# An antibody Fv against a MazG-like domain

The starting design is an antibody Fv that rests its heavy-chain CDR-H3 and all three light-chain CDRs on the helices of its target, an NTP pyrophosphohydrolase MazG-like domain-containing protein.

Target: MEVKYVQEKLKEMYFKKDSERGVYATFTWLVEEIGELAEALLSNNKDSIEEELADVIAWAFSIANLANIDVEEALRKKYKL

Starting design: VH: QVQLVQSGAEVKKPGSSVKVSCKASGGIFSNLLISWVRQAPGQGLEWMGWILPINGKTNYAQKFQGRVIITADESSNTAYMELNSLKSEDTAVYYCAKLNLLILGGGFFPLGPRFEIWGQGTMVTVSS VL: DIVLTQTPLSLPVSLGDQASISCRSSQSLDEGPGVSPLHWYLQKPGQSPKLLIYKRYRRFSGVPDRFSGSGSGTDFTLKISRVEAEDLGVYFCSQGAEDYPITFGAGTKLELK

Backbone model:
Amino acid sequence: MEVKYVQEKLKEMYFKKDSERGVYATFTWLVEEIGELAEALLSNNKDSIEEELADVIAWAFSIANLANIDVEEALRKKYKL
Amino acid sequence: QVQLVQSGAEVKKPGSSVKVSCKASGGIFSNLLISWVRQAPGQGLEWMGWILPINGKTNYAQKFQGRVIITADESSNTAYMELNSLKSEDTAVYYCAKLNLLILGGGFFPLGPRFEIWGQGTMVTVSS
Amino acid sequence: DIVLTQTPLSLPVSLGDQASISCRSSQSLDEGPGVSPLHWYLQKPGQSPKLLIYKRYRRFSGVPDRFSGSGSGTDFTLKISRVEAEDLGVYFCSQGAEDYPITFGAGTKLELK
């Protein structure tokens, strides 16, 4: 699965709602999901960790979409991939 | 651990007012988002409003706008709900509860609000 | 306002039964990845409500794993895999959608046959 494909699918699903709430409310949701991931890690529940990690990554893509940043290209540039 | 302890039961006449207290222990009171919810006998739950003590900001359900006043006293770690112009249909158990809150730059508001910790409830009876 | 319709209103069970409670919202509660602000509470007789499940499926601290939540959009379900005596009481769903006042379902009473 390509990073670009994931970013486009999440944009199709959520960009309108993320745009309506704005970048700061969208970021606030990301921070909440990081908190959920932290709780899952403390419980050592692998299924919960998997679910919350996916949510954290999805919210990071929401930020990228609001900022009009191609995540695959950003990663390639920063880490010389 | 956050705990919420409410004032005792009250009997009131129609047209009067009631003020229920909710004393918090544990946590930092100024950062506790305190909400009020009521339950008429044998009925469901009804949200009334909330207060954030650090800035005194309130949000009231439209049904109660103009009749409810929610306040906080940081010196006593106590929130209050005052309901004015009481009617018999205001007979209910009144709960205070702590909402989830994540405070970030740009504002203070709950996302996906839910009631994490509840007081024991205060019965208010309105009868002539 | 967002209306939550719970079914059934009364659910008689025997101890050890599976139980399933439905909550239907008058509009979609999908607000983002892993975020449907639909929550479940249990009110035992003579007690205040207690949070069980938040954001559709996440168990609150101390809640046993026999409780699970599922659903999407407008249709949500709370399941109890094996009912215990301590699970008896009234179950409420609640929603915390952005820009809407908080509302609750009418409740489902879980009681012994």

Numbering is sequential along each chain. CDR-H3 covers target Thr28, Trp29, Val31 and Glu32, while CDR-L2 faces an acidic patch around target Glu36 and Asp55. CDR-L1 lies against target Tyr14 and Trp59 and, like CDR-L3, reaches target Arg21. All structures, and all judgments of stronger, weaker or unchanged binding, come from computation rather than experiment.

## CDR-H3 and the acidic patch

The first variant changes heavy-chain Leu104 to Phe and Leu111 to Asn. Both leucines touch target Thr28, and they also reach target Val31 and Trp29, respectively. Predicted binding is reduced, so the starting design remains the parent sequence. No reliable pose emerges, though polar Asn may cover the tryptophan poorly.

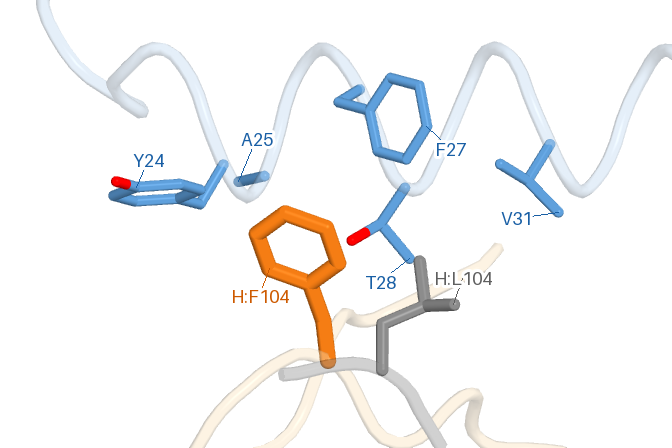
Heavy-chain Leu104 to Phe, overlaid on the earlier pose, with the old side chain gray, the new orange, and target Tyr24, Ala25, Phe27, Thr28 and Val31 blue. Only one of the repeated predictions is pictured each time, with dashes for its possible hydrogen bonds; the text counts only contacts that most of the models share.

Heavy-chain Asn100 to His and Gly112 to Ser replace a residue without steady target contact and one that grazes target Trp29. The pair is expected to help and becomes the parent sequence. His100 lies against target Glu32 and hydrogen bonds to it, plausibly outweighing contacts lost elsewhere, while Ser112 still only grazes the tryptophan.

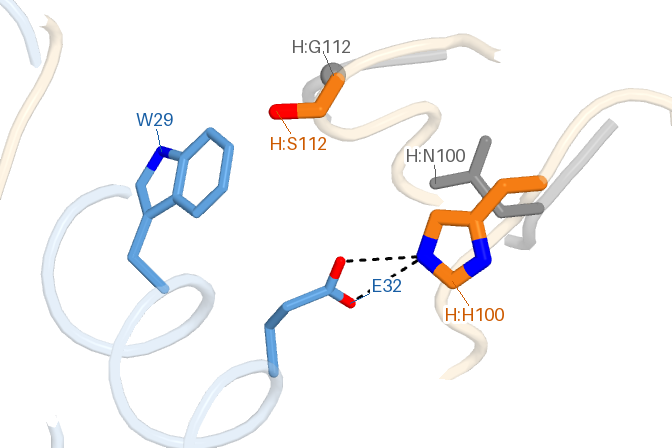
Heavy-chain Asn100 to His and Gly112 to Ser, with target Trp29 and Glu32.

Heavy-chain Arg114, salt-bridged to target Glu32, next changes to Tyr, and light-chain Arg58, bridged to target Glu33, Glu36, Glu52 and Asp55, changes to Asn. This variant comes out far behind in the prediction. Its pose is uncertain, but removing two positive charges from an acidic interface is the likely cause.

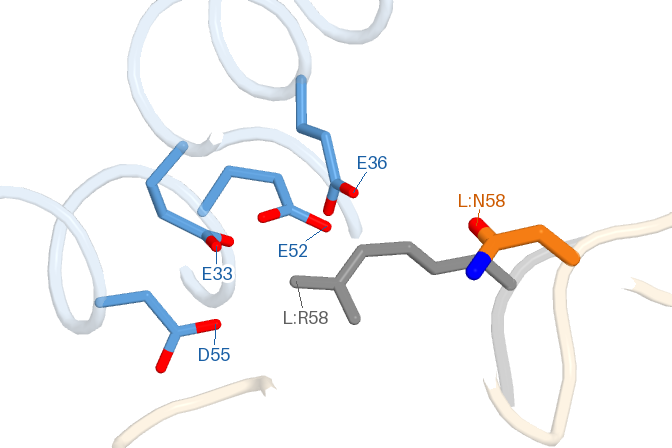
Light-chain Arg58 to Asn, with target Glu33, Glu36, Glu52 and Asp55.

## Where CDR-H3 and CDR-L1 meet the helices

Heavy-chain Ser112 to Arg is paired with light-chain Gly32 to Ser. The original serine brushes target Trp29, and the glycine brushes target Tyr14 and Trp59. Predicted binding drops sharply, with no dependable pose. Arginine may be too large here, or CDR-L1 may need the backbone freedom of glycine.

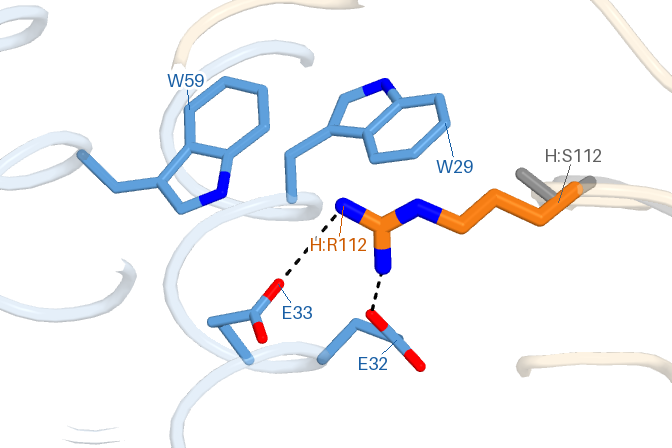
Heavy-chain Ser112 to Arg, with target Trp29, Glu32, Glu33 and Trp59.

Heavy-chain Leu104, now against target Phe27 and Val31, changes to Pro, while light-chain Asp30, at the edge of target Tyr14, changes to Asn. Together they are expected to hurt greatly. The complex cannot be placed confidently, but proline could distort CDR-H3 and shorten its hydrophobic reach.

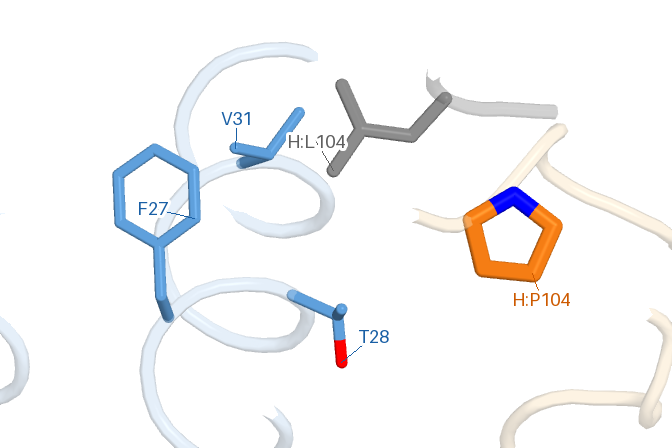
Heavy-chain Leu104 to Pro, overlaid on the earlier pose, with target Phe27, Thr28 and Val31.

Another variant takes heavy-chain Leu111 to Pro and light-chain Glu31 to Arg. The leucine covers target Thr28, Trp29 and Glu32; the glutamate touches target Lys17 and makes a backbone hydrogen bond to target Arg21. The mutations are predicted to weaken binding severely. Pro111 keeps only the tryptophan contact, and Arg31 retains the hydrogen bond but brings positive charge near the lysine, so lost packing and repulsion may both contribute.

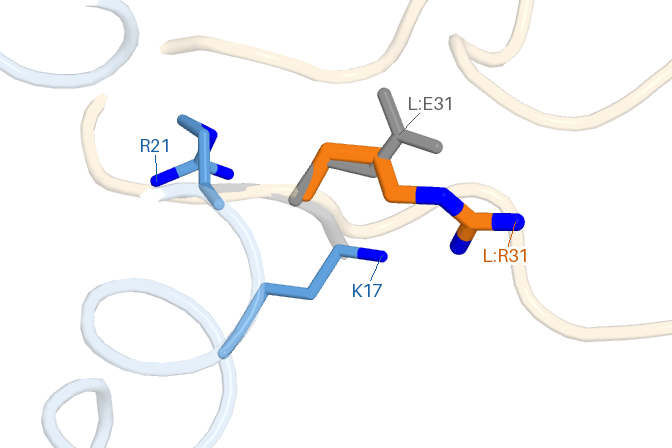
Light-chain Glu31 to Arg, with target Lys17 and Arg21.

Heavy-chain Leu104 to Met and Leu111 to Tyr alter the leucines lying along the target helix from Phe27 to Glu32. Predicted binding is greatly reduced. Met104 trades target Val31 for Thr28, and neither Tyr111 nor heavy-chain His100 packs against target Glu32, suggesting a less snug loop.

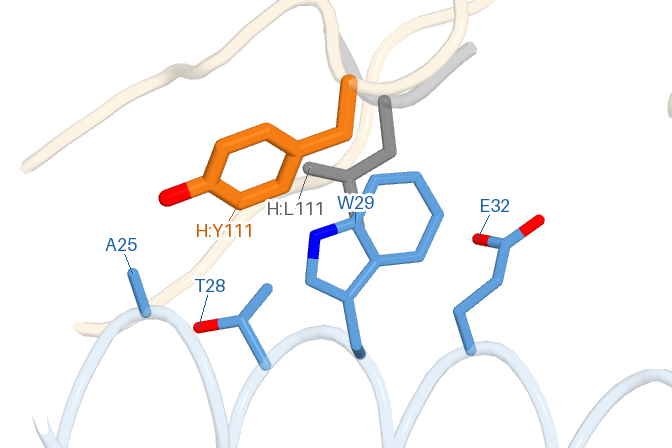
Heavy-chain Leu111 to Tyr, with target Ala25, Thr28, Trp29 and Glu32.

Heavy-chain Leu102, resting on target Thr28, changes to Phe, and heavy-chain Pro113, which has no steady contact, changes to Leu. The variant comes out behind in the prediction. Leu113 stays uninvolved, while Phe102 adds target Val31 and Glu32. Heavy-chain His100, however, loses its hold on that glutamate, which may cost more than the ring gains.

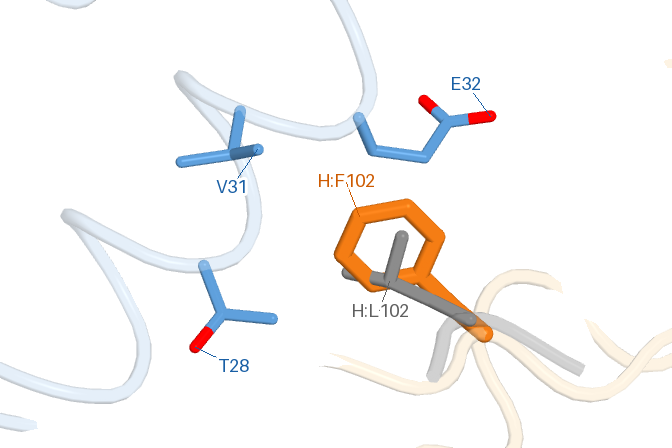
Heavy-chain Leu102 to Phe, with target Thr28, Val31 and Glu32.

## Target Thr28, Trp29 and the surrounding charges

Heavy-chain Phe109 to Ser and light-chain Glu98 to Trp replace a ring against target Thr28 and a salt bridge partner of target Arg21. The combination is expected to hurt. Both new side chains only skim the target, so the lost packing and charge pairing probably go uncompensated.

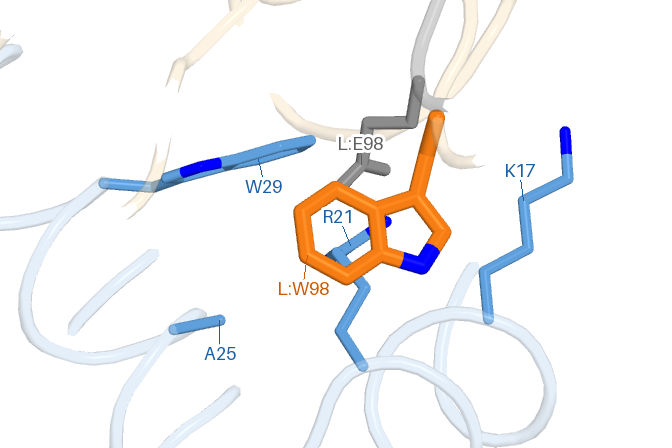
Light-chain Glu98 to Trp, with target Lys17, Arg21, Ala25 and Trp29.

Heavy-chain His100 to Tyr and Leu111 to Trp change two residues that touch target Glu32. Predicted binding falls steeply. Tyr100 keeps the contact without the hydrogen bond, and Trp111 stays on target Trp29 but leaves Thr28 and Glu32 for Ala25. The larger rings seem to fit this stretch poorly.

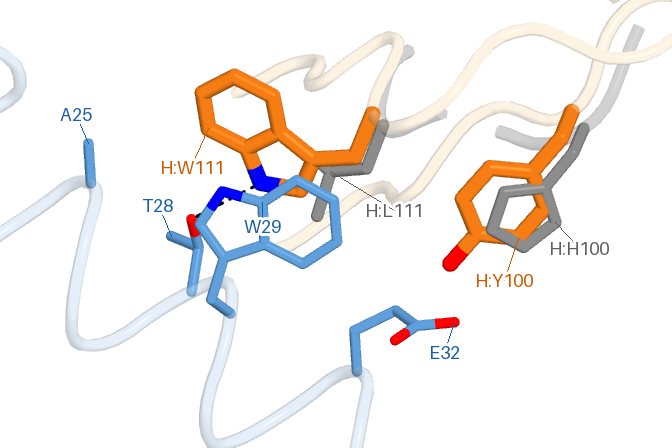
Heavy-chain Leu111 to Trp and His100 to Tyr, with target Ala25, Thr28, Trp29 and Glu32.

Heavy-chain Leu104, on target Phe27 and Val31, changes to Ile, while light-chain framework Tyr54, hydrogen bonded to target Glu36, changes to Phe. Predicted binding is essentially unchanged, and the parent sequence stays. Ile104 touches target Thr28 and Val31, and Phe54 still lies against the glutamate, suggesting that the hydroxyl is dispensable.

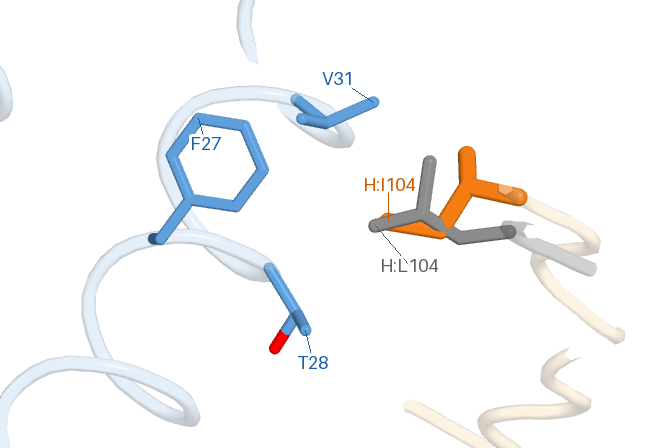
Heavy-chain Leu104 to Ile, with target Phe27, Thr28 and Val31.

Heavy-chain Phe109 to Ala and light-chain Arg58 to Ser revisit the ring on target Thr28 and the arginine in the acidic patch. They are predicted to weaken binding greatly. No trustworthy pose results, but neither short side chain is likely to replace the packing or salt bridges.

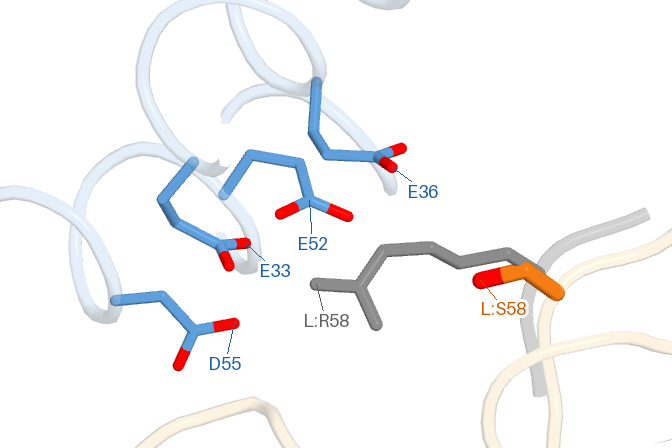
Light-chain Arg58 to Ser, with target Glu33, Glu36, Glu52 and Asp55.

Heavy-chain Ile28, a CDR-H1 residue without steady contact, changes to Thr, and heavy-chain Leu104, on target Phe27 and Val31, changes to Phe. This variant comes out ahead in the prediction and becomes the parent sequence. Phe104 keeps both partners, perhaps covering them more fully, and light-chain Lys55 regains a salt bridge to target Glu33. Neither mutation is isolated, but the result points to heavy-chain Asn111 as the first variant's liability.

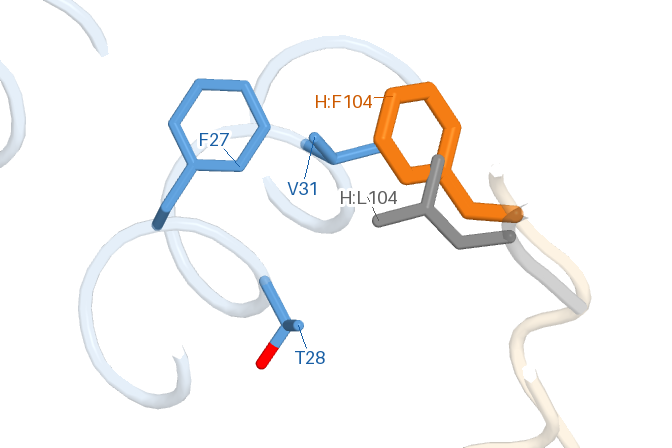
Heavy-chain Leu104 to Phe, with target Phe27, Thr28 and Val31.

Heavy-chain His100 to Asn reverts the hydrogen bond partner of target Glu32, alongside heavy-chain Leu111 to Phe over target Thr28, Trp29 and Glu32. Predicted binding is much reduced. Phe111 keeps these contacts, but Asn100 disengages and heavy-chain Arg114 loses its salt bridge, so a looser grip on the glutamate may be responsible.

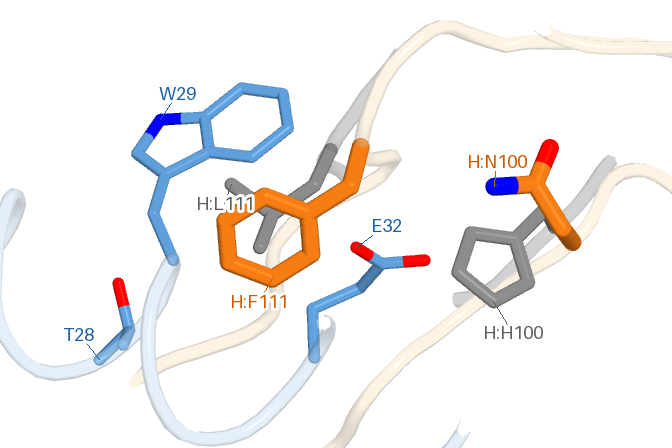
Heavy-chain Leu111 to Phe and His100 to Asn, with target Thr28, Trp29 and Glu32.

## CDR-L1 and the target's aromatic residues

Light-chain Asp30 to Val and Pro37 to Leu change a residue grazing target Tyr14 and one with no steady contact. Predicted binding is improved, and both mutations enter the parent sequence. Leu37 now rests on target Trp29, while Val30 only brushes target Tyr14 and Lys17. Light-chain Glu31 gains salt bridges to target Lys17 and Arg21 as light-chain Glu98 loses its own, suggesting a favorable resettling of the loop.

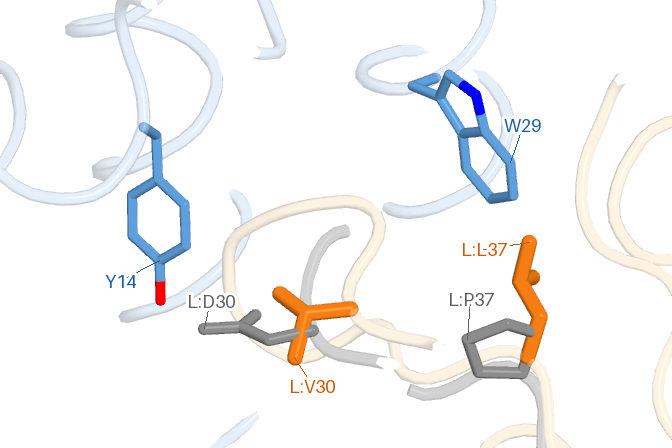
Light-chain Asp30 to Val and Pro37 to Leu, with target Tyr14 and Trp29.

Heavy-chain Ser112, now against target Trp29, changes to Glu, and light-chain Gly32, still skimming target Tyr14 and Trp59, changes to Ser. The pair is expected to hurt badly and yields no reliable pose. Nearby target acids may repel the glutamate, although the loss of glycine is again a suspect.

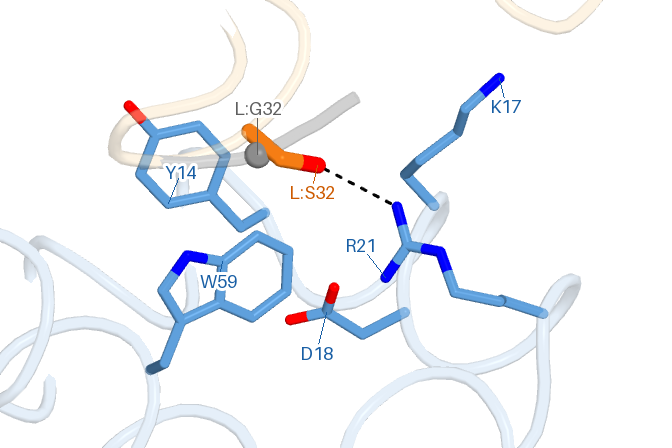
Light-chain Gly32 to Ser, with target Tyr14, Lys17, Asp18, Arg21 and Trp59.

Light-chain Gly32 to Ile and Pro33 to Phe alter that same glycine and its neighbor, which nestles among target Tyr14, Ala58 and Trp59 with a backbone hydrogen bond to the tryptophan. The variant falls far behind in the prediction. Both new residues hardly reach the target, and light-chain Glu31 loses its salt bridges and hydrogen bond, as though the loop's shape depends on the Gly–Pro pair.

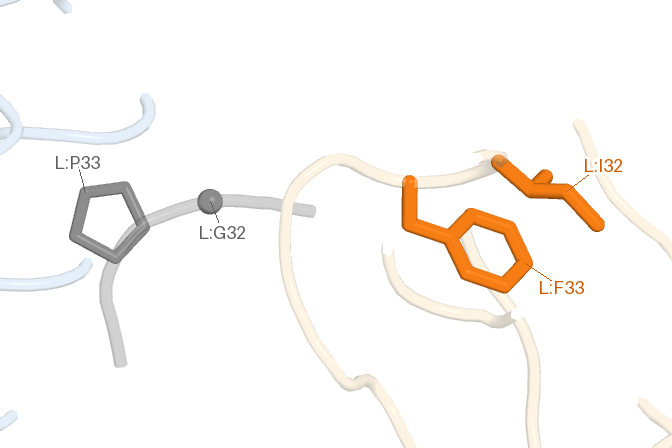
Light-chain Pro33 to Phe and Gly32 to Ile, with the old binder overlaid on the new pose.

## The whole interface

The best design carries heavy-chain Ile28 to Thr, Asn100 to His, Leu104 to Phe and Gly112 to Ser, with light-chain Asp30 to Val and Pro37 to Leu. It comes out far ahead of the start in the prediction, with a confidently modelled interface.

Final design: VH: QVQLVQSGAEVKKPGSSVKVSCKASGGTFSNLLISWVRQAPGQGLEWMGWILPINGKTNYAQKFQGRVIITADESSNTAYMELNSLKSEDTAVYYCAKLHLLIFGGGFFPLSPRFEIWGQGTMVTVSS VL: DIVLTQTPLSLPVSLGDQASISCRSSQSLVEGPGVSLLHWYLQKPGQSPKLLIYKRYRRFSGVPDRFSGSGSGTDFTLKISRVEAEDLGVYFCSQGAEDYPITFGAGTKLELK

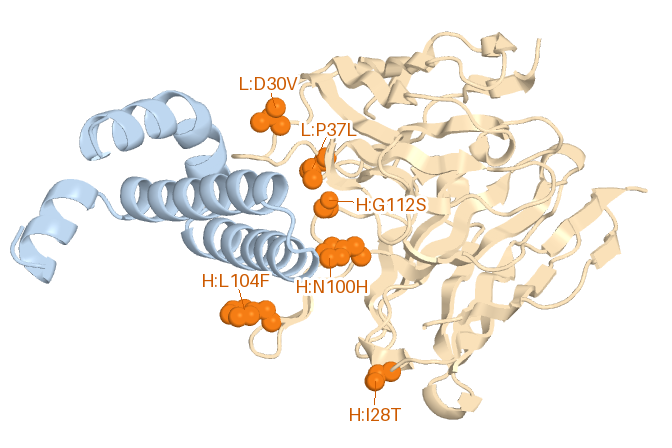
The final complex, with the target pale blue, the binder pale orange and side chains that differ from the start as orange spheres.

Because the mutations come in pairs, preferences at single positions remain inferences. Along the target helix from Phe27 to Val31, the predictions favor hydrophobic cover from heavy-chain Leu102, Phe104, Phe109 and Leu111 and light-chain Leu37. At target Glu32 they favor a hydrogen bond from heavy-chain His100 and positive charge from heavy-chain Arg114, with light-chain Lys55 and Arg58 serving the wider acidic patch. In CDR-L1 they favor acidic light-chain Glu31 facing target Lys17 and Arg21, followed by Gly–Pro against target Tyr14 and Trp59.

The predictions disfavor variants that remove these charges, put proline at heavy-chain 104, replace heavy-chain Leu111 with Asn, Pro or an aromatic residue, place a long charged side chain at heavy-chain 112, or give up light-chain Gly32.